# An antibody Fv against a lactococcin 972 family bacteriocin

The starting design was a 226-residue antibody Fv whose binding loops sat across a strand and neighboring loops of its target, a lactococcin 972 family bacteriocin from Erysipelothrix. Nothing was assayed: every structure and every effect on binding was a computed prediction.

Target sequence: MKKNVIISCLLLTMMTGHISADSGWYNEGWSNIDFAGKACNSKTTVYSPNYEYIRTWVKMGNRRHTNTKYFPNEGDSVHTWIVGRFDQTCEYGVDADD

Starting design: VH: EVQLVQSGAEVKKPGESLKISCKGSGYSFTNYSIGWVRQMPGKGLEWMGIIDPSKSKTRYSPSFQGQVTISADKSISTAYLQWSSLKASDTAMYYCARFDSDANKFDFWGQGTLVTVSS VL: DIQMTQSPSSLSASVGDRVTITCRASQSIEDKLNWYQQKPGKAPKLLIYAADKLQSGVPSRFSGSGSGTDFTLTISSLQPEDFATYYCQQTFSTPWTFGQGTKVEVK

This is the structural model for those sequences.
């Protein structure tokens, strides 16, 4: 599980984003801080037209949020996020079905 | 103006075949999927399945897998729902609806096609 | 499959009433919940998507709330044109199941 992290605020965490071995998508996970707290983000971009769906997800503590695109086209992307406390860990990932 | 216009009401006998249609206009037909929804007399809504007309890919509800065929002809912006052998229990209203895959919603609906199957 | 259960199955209300309809999912669907209105002899009409987002052209007296398993559609001040049947639908996973419906009738 690999993550790209880009922060435009006070807290910077560097993580490497990766295209998976399936090569049909890549996921960008990052966090940023604003007045509402810490936001965990997950964005997945599709490079294969063969998926029945692509789902990006983020998890923060016990909360999980997803976004799903059915029958995605090449170049489509999906993005989701959760806002929580600064001390919570972000987790990111993808579910796909071809 | 987005519109989905369905074919007219059908009165059929058990064992007959039927293909009903849903024509989309006012939008790029291949940019959206089309779903089919059944409503039996006096009952609620049931999702039957969906087609992506650009890829001719379908997904069926398990309850309808093998019972109907969903297809599309993108050259005339039309989706179809088809039975090879109707049963009396197929008597229902059938709606087509456009699926917005960015928001996961059925935002525009056809007027419905009433199918009556009786002996 | 995810089962969607609406409450109540029917209710009677007067113009001006605040109407609340609930929808309960058999497992978490996050915010992937839509609300539709259907009048007799007419196709369903989308009101709310993603639990709380108002569809374009829908009056602001309609609002949605909830996440996880429990969801609510609220009509803040019922109008004559709001007497109809309301359905929730989950789009979290296929098959995209509907609730059984809630009929809102004139008192």
């Amino acid at each position: 599980m690999k993550k790209n992290v880009i922060i435009s605020c006070l807290l910077l965490t560097m993580m490497t984003g990766h295209i998976s071995a399936d090569s049909g998508w890549y996921n960008e996970g990052w966090s940023n801080i604003d007045f509402a707290g810490k936001a965990c983000n997950s964005k997945t971009t599709v490079y294969s037209p063969n998926y029945e769906y692509i789902r990006t997800w983020v998890k923060m503590g016990n909360r999980r949020h997803t976004n799903t695109k059915y029958f995605p086209n090449e170049g489509d992307s999906v993005h989701t996020w959760i806002v929580g406390r600064f001390d919570q860990t972000c987790e990111y990932g993808v579910d796909a079905d071809d | 103006e987005v519109q989905l216009v369905q074919s007219g009401a059908e009165v059929k006998k058990p064992g007959e075949s039927l293909k009903i249609s849903c024509k989309g206009s006012g939008y790029s037909f291949t940019n959206y999927s089309i779903g089919w929804v059944r409503q039996m007399p006096g009952k609620g809504l049931e999702w039957m399945g969906i087609i992506d007309p650009s890829k001719s890919k379908t997904r069926y509800s398990p309850s309808f897998q093998g019972q109907v065929t969903i297809s599309a002809d993108k050259s005339i912006s039309t989706a179809y729902l088809q039975w090879s052998s109707l049963k009396a229990s197929d008597t229902a209203m059938y709606y087509c609806a456009r699926f917005d895959s960015d928001a996961n919603k059925f935002d525009f609906w056809g007027q419905g096609t009433l199918v009556t199957v009786s002996s | 499959d995810i089962q969607m259960t609406q409450s109540p199955s029917s209710l009677s209300a007067s113009v001006g009433d605040r109407v609340t309809i609930t929808c309960r999912a058999s497992q978490s669907i996050e915010d992937k919940l839509n609300w539709y209105q259907q009048k007799p002899g007419k196709a369903p009409k989308l009101l709310i998507y993603a639990a709380d987002k108002l569809q374009s052209g829908v009056p602001s007296r309609f609002s949605g709330s909830g996440s996880g398993t429990d969801f609510t559609l609220t009509i803040s001040s019922l109008q004559p044109e709001d007497f109809a049947t309301y359905y929730c639908q989950q789009t979290f996973s296929t098959p995209w199941t509907f609730g059984q419906g809630t009929k809102v009738e004139v008192k």

Binder residues carry H: for the heavy chain or L: for the light chain, and unprefixed residues belong to the target. Numbering is sequential along each chain and follows no antibody scheme.

H:Phe99 and L:Trp96 rested against Tyr70, while H:Ile50, H:Asp52 and H:Lys57 surrounded Phe71. Polar contacts flanked these rings. H:Arg59 formed salt bridges with Glu52 and Asp97, H:Asp102 paired with Lys69, and CDR-L1 hydrogen-bonded to His65 and Thr66.

## Around Glu52 and Phe71

Computationally, the variant carrying H:R59A and L:E30Y bound far less favorably than the starting design. The alanine in CDR-H2 could not replace the arginine's salt bridges, and the tyrosine in CDR-L1 removed a carboxylate that had hydrogen-bonded to Thr66. No reliable binding geometry emerged, and either loss may have been responsible.

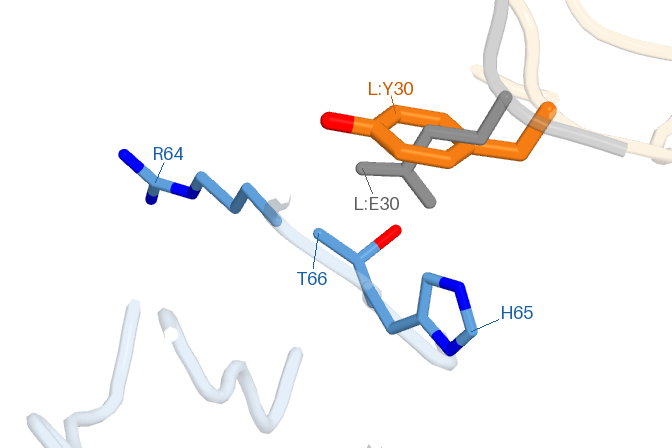
L:E30Y beside Arg64, His65 and Thr66, with the old side chain gray, the new one orange and target residues blue. In every panel, a dashed line is a polar contact in that particular model; the discussion ignores those that don't recur across predictions.

For H:S101K with L:S93G, the prediction was a large improvement in binding, and this variant became the working design. In CDR-H3, the serine had hydrogen-bonded to Lys69; the longer lysine lay along that residue and reached the Phe71 backbone. Position L:93, in CDR-L3, only grazed the target before and after, and H:Arg59 lost its bridge to Asp97. The lysine's reach or the glycine's backbone freedom could explain the gain.

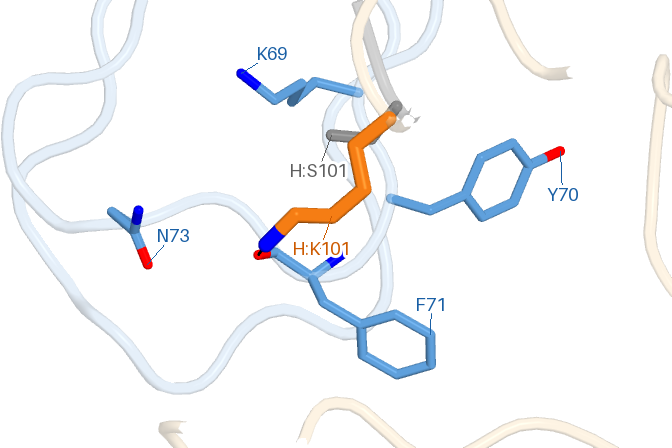
H:S101K with Lys69, Tyr70, Phe71 and Asn73.

The predicted affinity of the H:K57E and L:F92L variant came out behind the working design. The glutamate kept contact with Phe71 but lost the lysine's bond to the Asn50 backbone and its contact with Glu52, whose like charge may have repelled it. Nearby H:Lys55 switched partners, while L:Leu92 preserved the main-chain bond to Arg55.

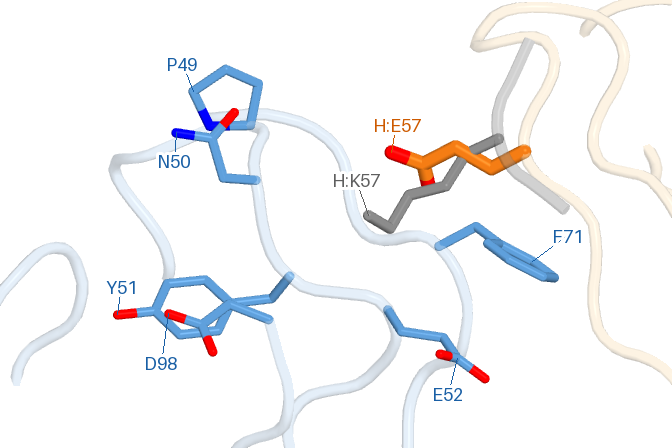
H:K57E near Asn50, Glu52 and Phe71.

Introduced into the working design, H:K57R and H:K101N produced a large loss in modelled binding. The arginine retained the Asn50 bond and Phe71 contact. The shorter asparagine bonded to the backbone of Tyr70 instead of Phe71, and H:Lys55 lost its bonds to Phe71 and Asn73, suggesting a weakened hold on that target loop.

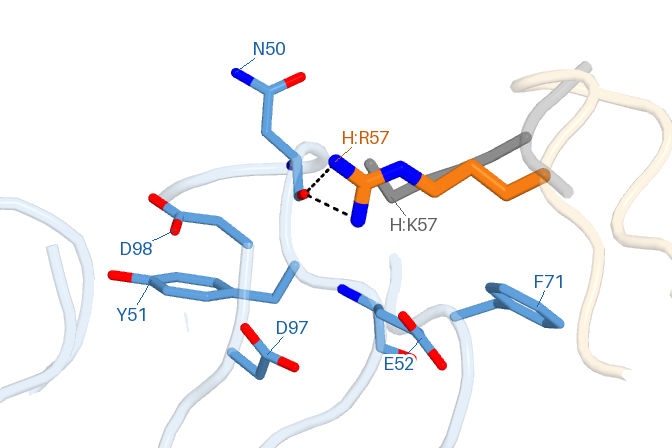
H:K57R among Asn50, Tyr51, Glu52 and Phe71.

With H:K57N and L:F92K engineered in, the binder was predicted to be a much looser partner. The asparagine touched Phe71 but no longer reached Asn50 or Glu52. L:Lys92 lost the main-chain bond to Arg55 and brought a positive charge near that arginine, so both sites plausibly suffered.

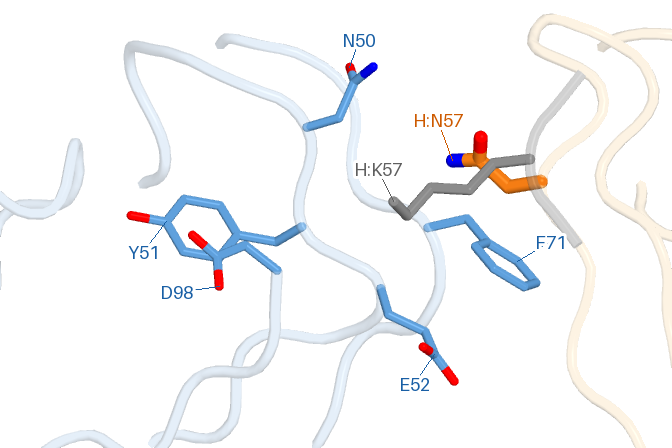
H:K57N beside Asn50, Glu52 and Phe71.

When introduced together, H:K57R and L:T94F improved predicted binding, and both were carried into the working design. The arginine reproduced the lysine's contacts. In CDR-L3, the threonine had merely brushed Glu52 and Tyr70, whereas phenylalanine settled against both and against Phe71. A ring filling space beside the target's aromatics was an attractive explanation, although neither mutation was tested alone.

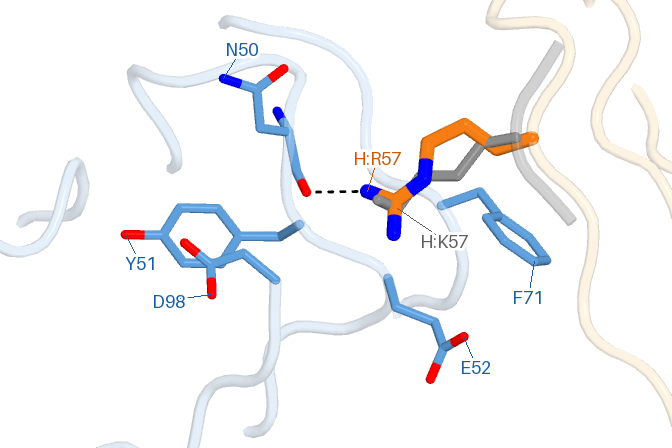
H:K57R with Asn50, Glu52, Phe71 and Asp98.

## Along the strand from His65 to Lys69

Computationally, the variant carrying H:R57Q and L:K32Y bound comparably to the working design, which was retained. The glutamine bonded to the backbone of Tyr51 instead of Asn50 and left Glu52. The tyrosine gave up the lysine's bond to His65 but hydrogen-bonded along Thr66, Asn67 and Thr68, while L:Trp96 lost its bond to Tyr70. Gains and losses may have cancelled.

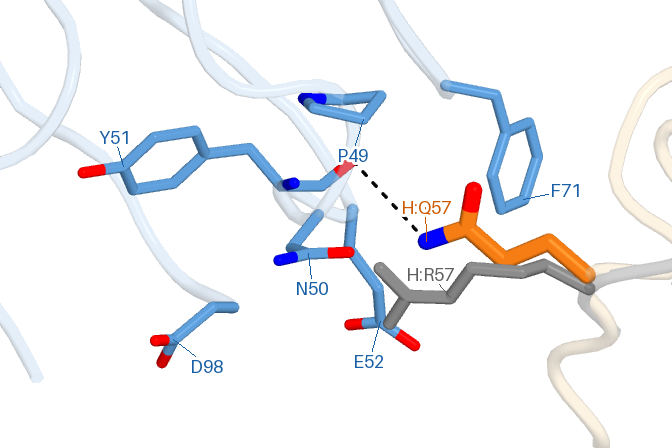
H:R57Q near Asn50, Tyr51, Glu52 and Phe71.

For H:K101D with L:K32Q, the computed result was a steep deterioration in binding. The aspartate gained a salt bridge to Lys69 but surrendered the Phe71 backbone bond. The glutamine lost the bonds that L:Lys32 had made to His65 and Thr66. The new charge pair apparently could not compensate, perhaps because H:Asp102 already served Lys69.

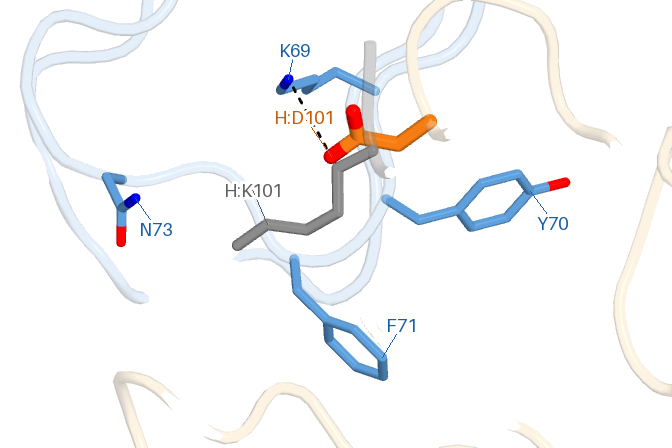
H:K101D beside Lys69, Tyr70 and Phe71.

## The aromatic pair and its neighbors

The modelled affinity of the H:I50F and L:G93F variant fell behind the working design. The CDR-H2 phenylalanine touched Tyr70 as well as Phe71, while the light-chain ring only skimmed Arg55. Despite new contacts elsewhere, H:Arg59 and L:Phe94 stopped packing against Glu52, and L:Phe92 lost a main-chain bond to Tyr70. The added bulk seemed to displace its neighbors.

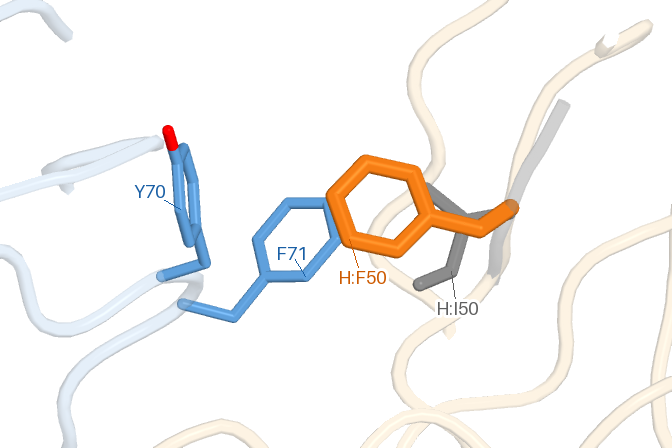
H:I50F with Tyr70 and Phe71.

Introduced into the working design, H:S33N and H:R57I produced a loss in predicted binding. Position H:33, in CDR-H1, remained at the margin of the interface. The isoleucine kept Phe71 contact, but its nonpolar side chain could not bond to Asn50. Packing against Glu52 also vanished here and at H:Arg59 and L:Phe94, probably adding to the cost.

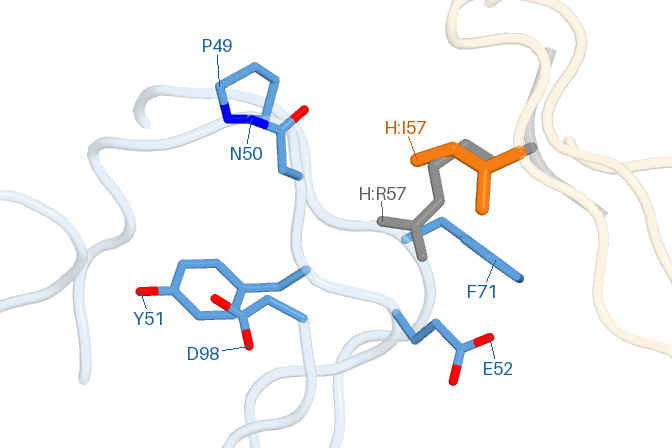
H:R57I near Asn50, Glu52 and Phe71.

Given H:N104Q and L:W96F, the binder was expected to hold its target far more loosely. Both new residues still lay against Tyr70, but the CDR-H3 glutamine missed the Thr68 backbone, and the CDR-L3 phenylalanine lacked the indole NH for bonding to Tyr70. H:Lys101 also lost its Phe71 bond. Packing alone appeared insufficient.

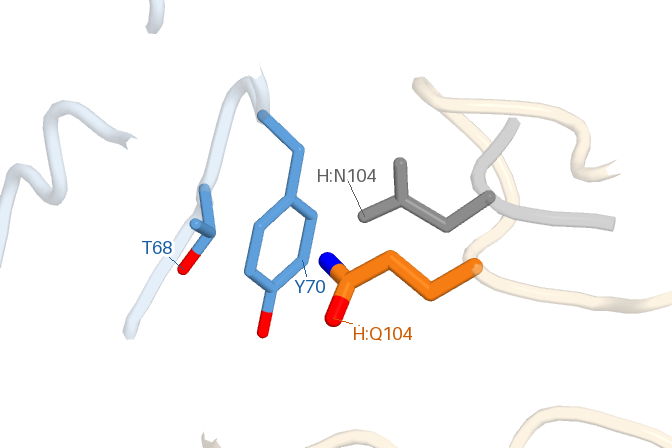
H:N104Q beside Thr68 and Tyr70.

When introduced together, H:S33N and H:K55P severely impaired modelled binding. The asparagine again made only glancing contact. Proline, which has no amino group on its side chain and restricts loop shape, abandoned the lysine's bonds to the Phe71 backbone and Asn73. L:Phe94 also withdrew from Glu52 and Phe71, suggesting a disturbance beyond CDR-H2.

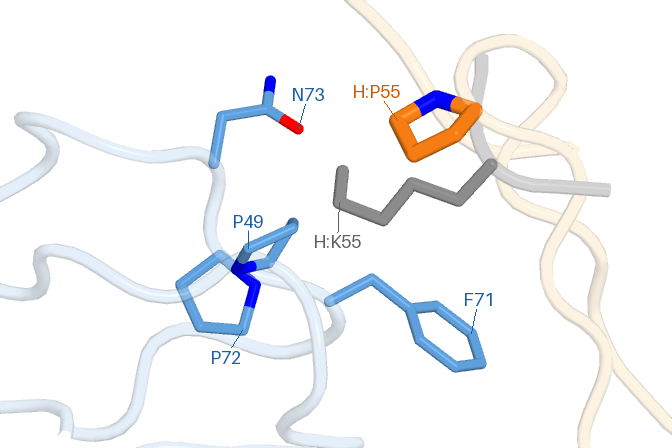
H:K55P with Pro49, Phe71, Pro72 and Asn73.

Computationally, the variant carrying H:D52G and H:N104Q bound much less favorably than the working design. This time the glutamine kept the Thr68 bond and also reached Asn67. The glycine, however, largely lost the aspartate's contact with Phe71, as H:Lys101 and L:Phe94 also released that residue and L:Trp96 lost its Tyr70 bond. A looser enclosure of the aromatic pair was a likely cause.

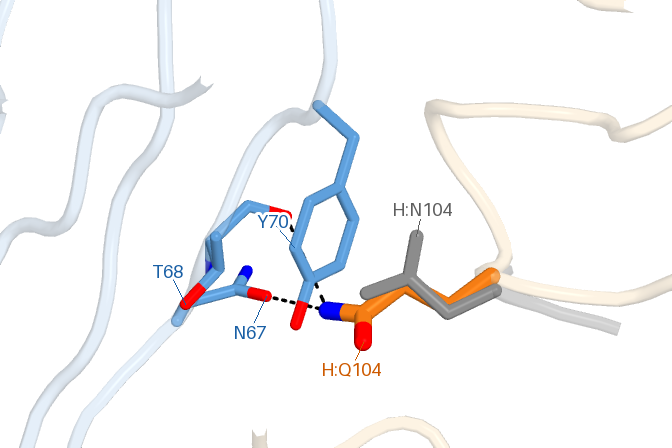
H:N104Q near Asn67, Thr68 and Tyr70.

## The polar flanks: CDR-H2 and CDR-L1

For H:K55T with L:E30K, the prediction was a sharp decline in binding. The complex could not be placed with confidence, so the new contacts were unknown. Threonine was probably too short to reach Phe71 and Asn73, and lysine could not accept hydrogen bonds from Thr66 as a carboxylate could.

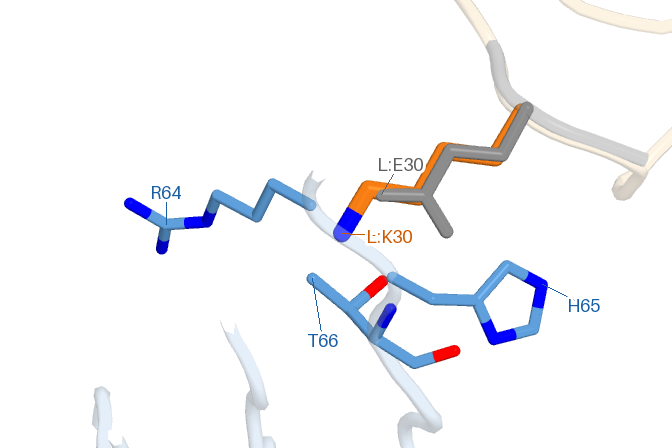
L:E30K, laid onto the earlier design's pose, beside Arg64, His65 and Thr66.

The computed affinity of the H:R59I and L:K32T variant came out far behind the working design. The isoleucine touched Glu52 and Phe71 but could form no salt bridge, and the threonine lost the lysine's hold on His65 and Thr66. H:Arg57 took over the pairing with Glu52, apparently too little to offset these losses and others at H:Lys101 and L:Phe94.

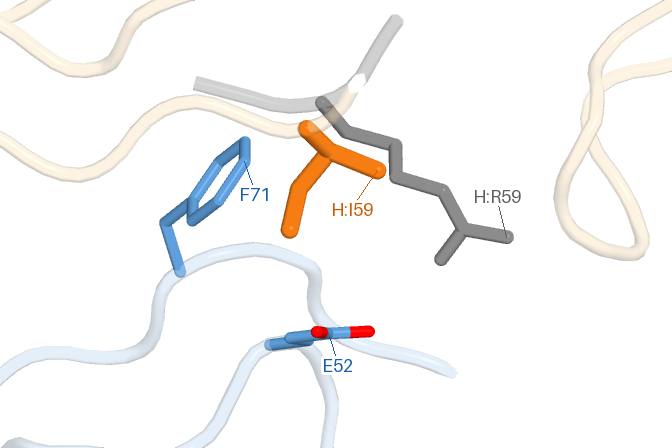
H:R59I with Glu52 and Phe71.

Introduced into the working design, H:K55W and H:R57D produced a large predicted loss in binding and left no trustworthy model of the complex. The mutations removed long, basic donors to Asn50, Phe71 and Asn73. A bulky ring and an acid near Glu52 were presumably poor substitutes.

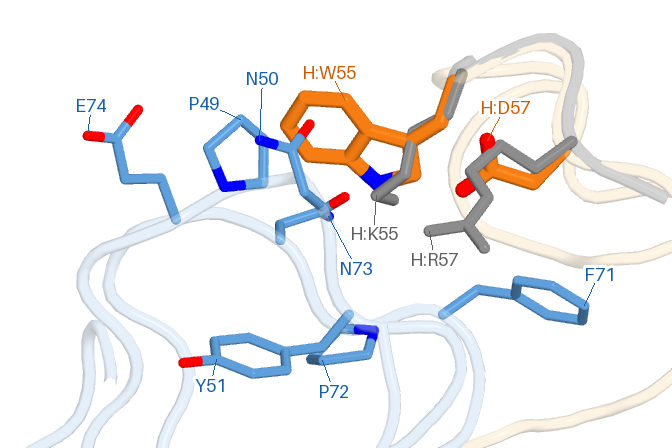
H:R57D and H:K55W, laid onto the earlier design's pose, near Asn50, Phe71 and Asn73.

With H:R59L and L:D31E engineered in, the binder was modelled as a looser partner. The leucine traded the Glu52 salt bridge for contact with Phe71, L:Phe94 left Glu52, and L:Trp96 lost its Tyr70 bond. The longer acid at L:31 gained a hydrogen bond to His65, seemingly an inadequate exchange.

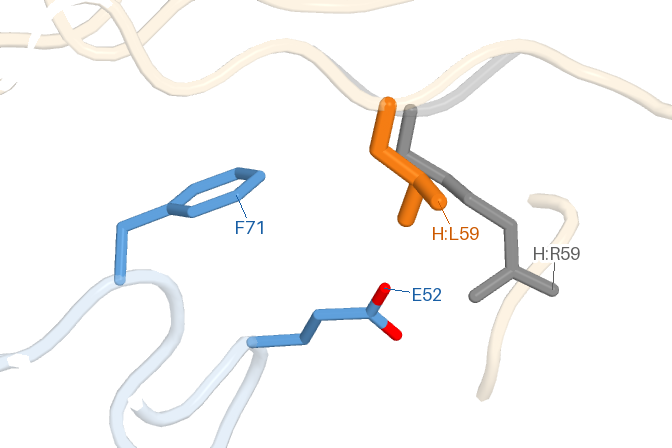
H:R59L beside Glu52 and Phe71.

## The interface as a whole

The best design combined H:K57R, H:S101K, L:S93G and L:T94F. It was predicted to bind far better than the starting design, with moderate confidence in its interface.

Final design: VH: EVQLVQSGAEVKKPGESLKISCKGSGYSFTNYSIGWVRQMPGKGLEWMGIIDPSKSRTRYSPSFQGQVTISADKSISTAYLQWSSLKASDTAMYYCARFDKDANKFDFWGQGTLVTVSS VL: DIQMTQSPSSLSASVGDRVTITCRASQSIEDKLNWYQQKPGKAPKLLIYAADKLQSGVPSRFSGSGSGTDFTLTISSLQPEDFATYYCQQTFGFPWTFGQGTKVEVK

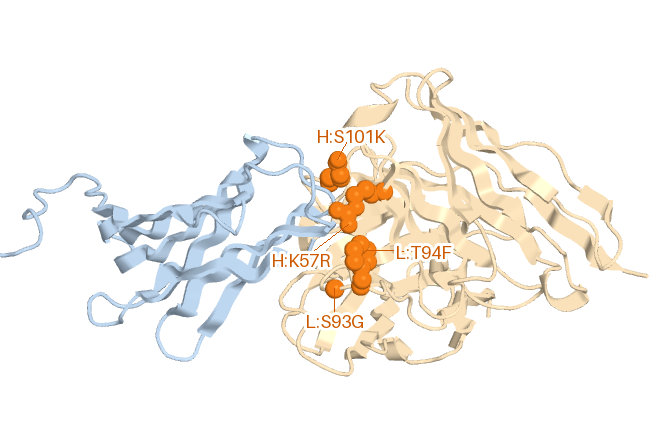
The final complex, with the target pale blue, the binder pale orange and side chains that differ from the start as orange spheres.

The predictions favored a binder that enclosed Tyr70 and Phe71 without crowding them: aromatic rings at H:99, L:94 and L:96, with smaller side chains at H:50 and H:52. Around this core they favored hydrogen bonds, often to exposed target backbone, from long lysines at H:55 and H:101, asparagine at H:104 and the tryptophan at L:96. Glycine suited L:93. Arginine or lysine suited H:57, although glutamine was tolerated alongside L:K32Y.

On the flanks, the favored arrangement was arginine at H:59 facing Glu52, aspartate at H:102 facing Lys69, glutamate at L:30 facing Thr66, and a far-reaching donor, lysine or tyrosine, at L:32. The predictions disfavored acids at H:57, shorter side chains at H:101, added bulk at H:50 together with L:93, and nonpolar replacements for the polar anchors. Because mutations came in pairs, and H:99 and H:102 were never varied, each single-position preference remained an inference.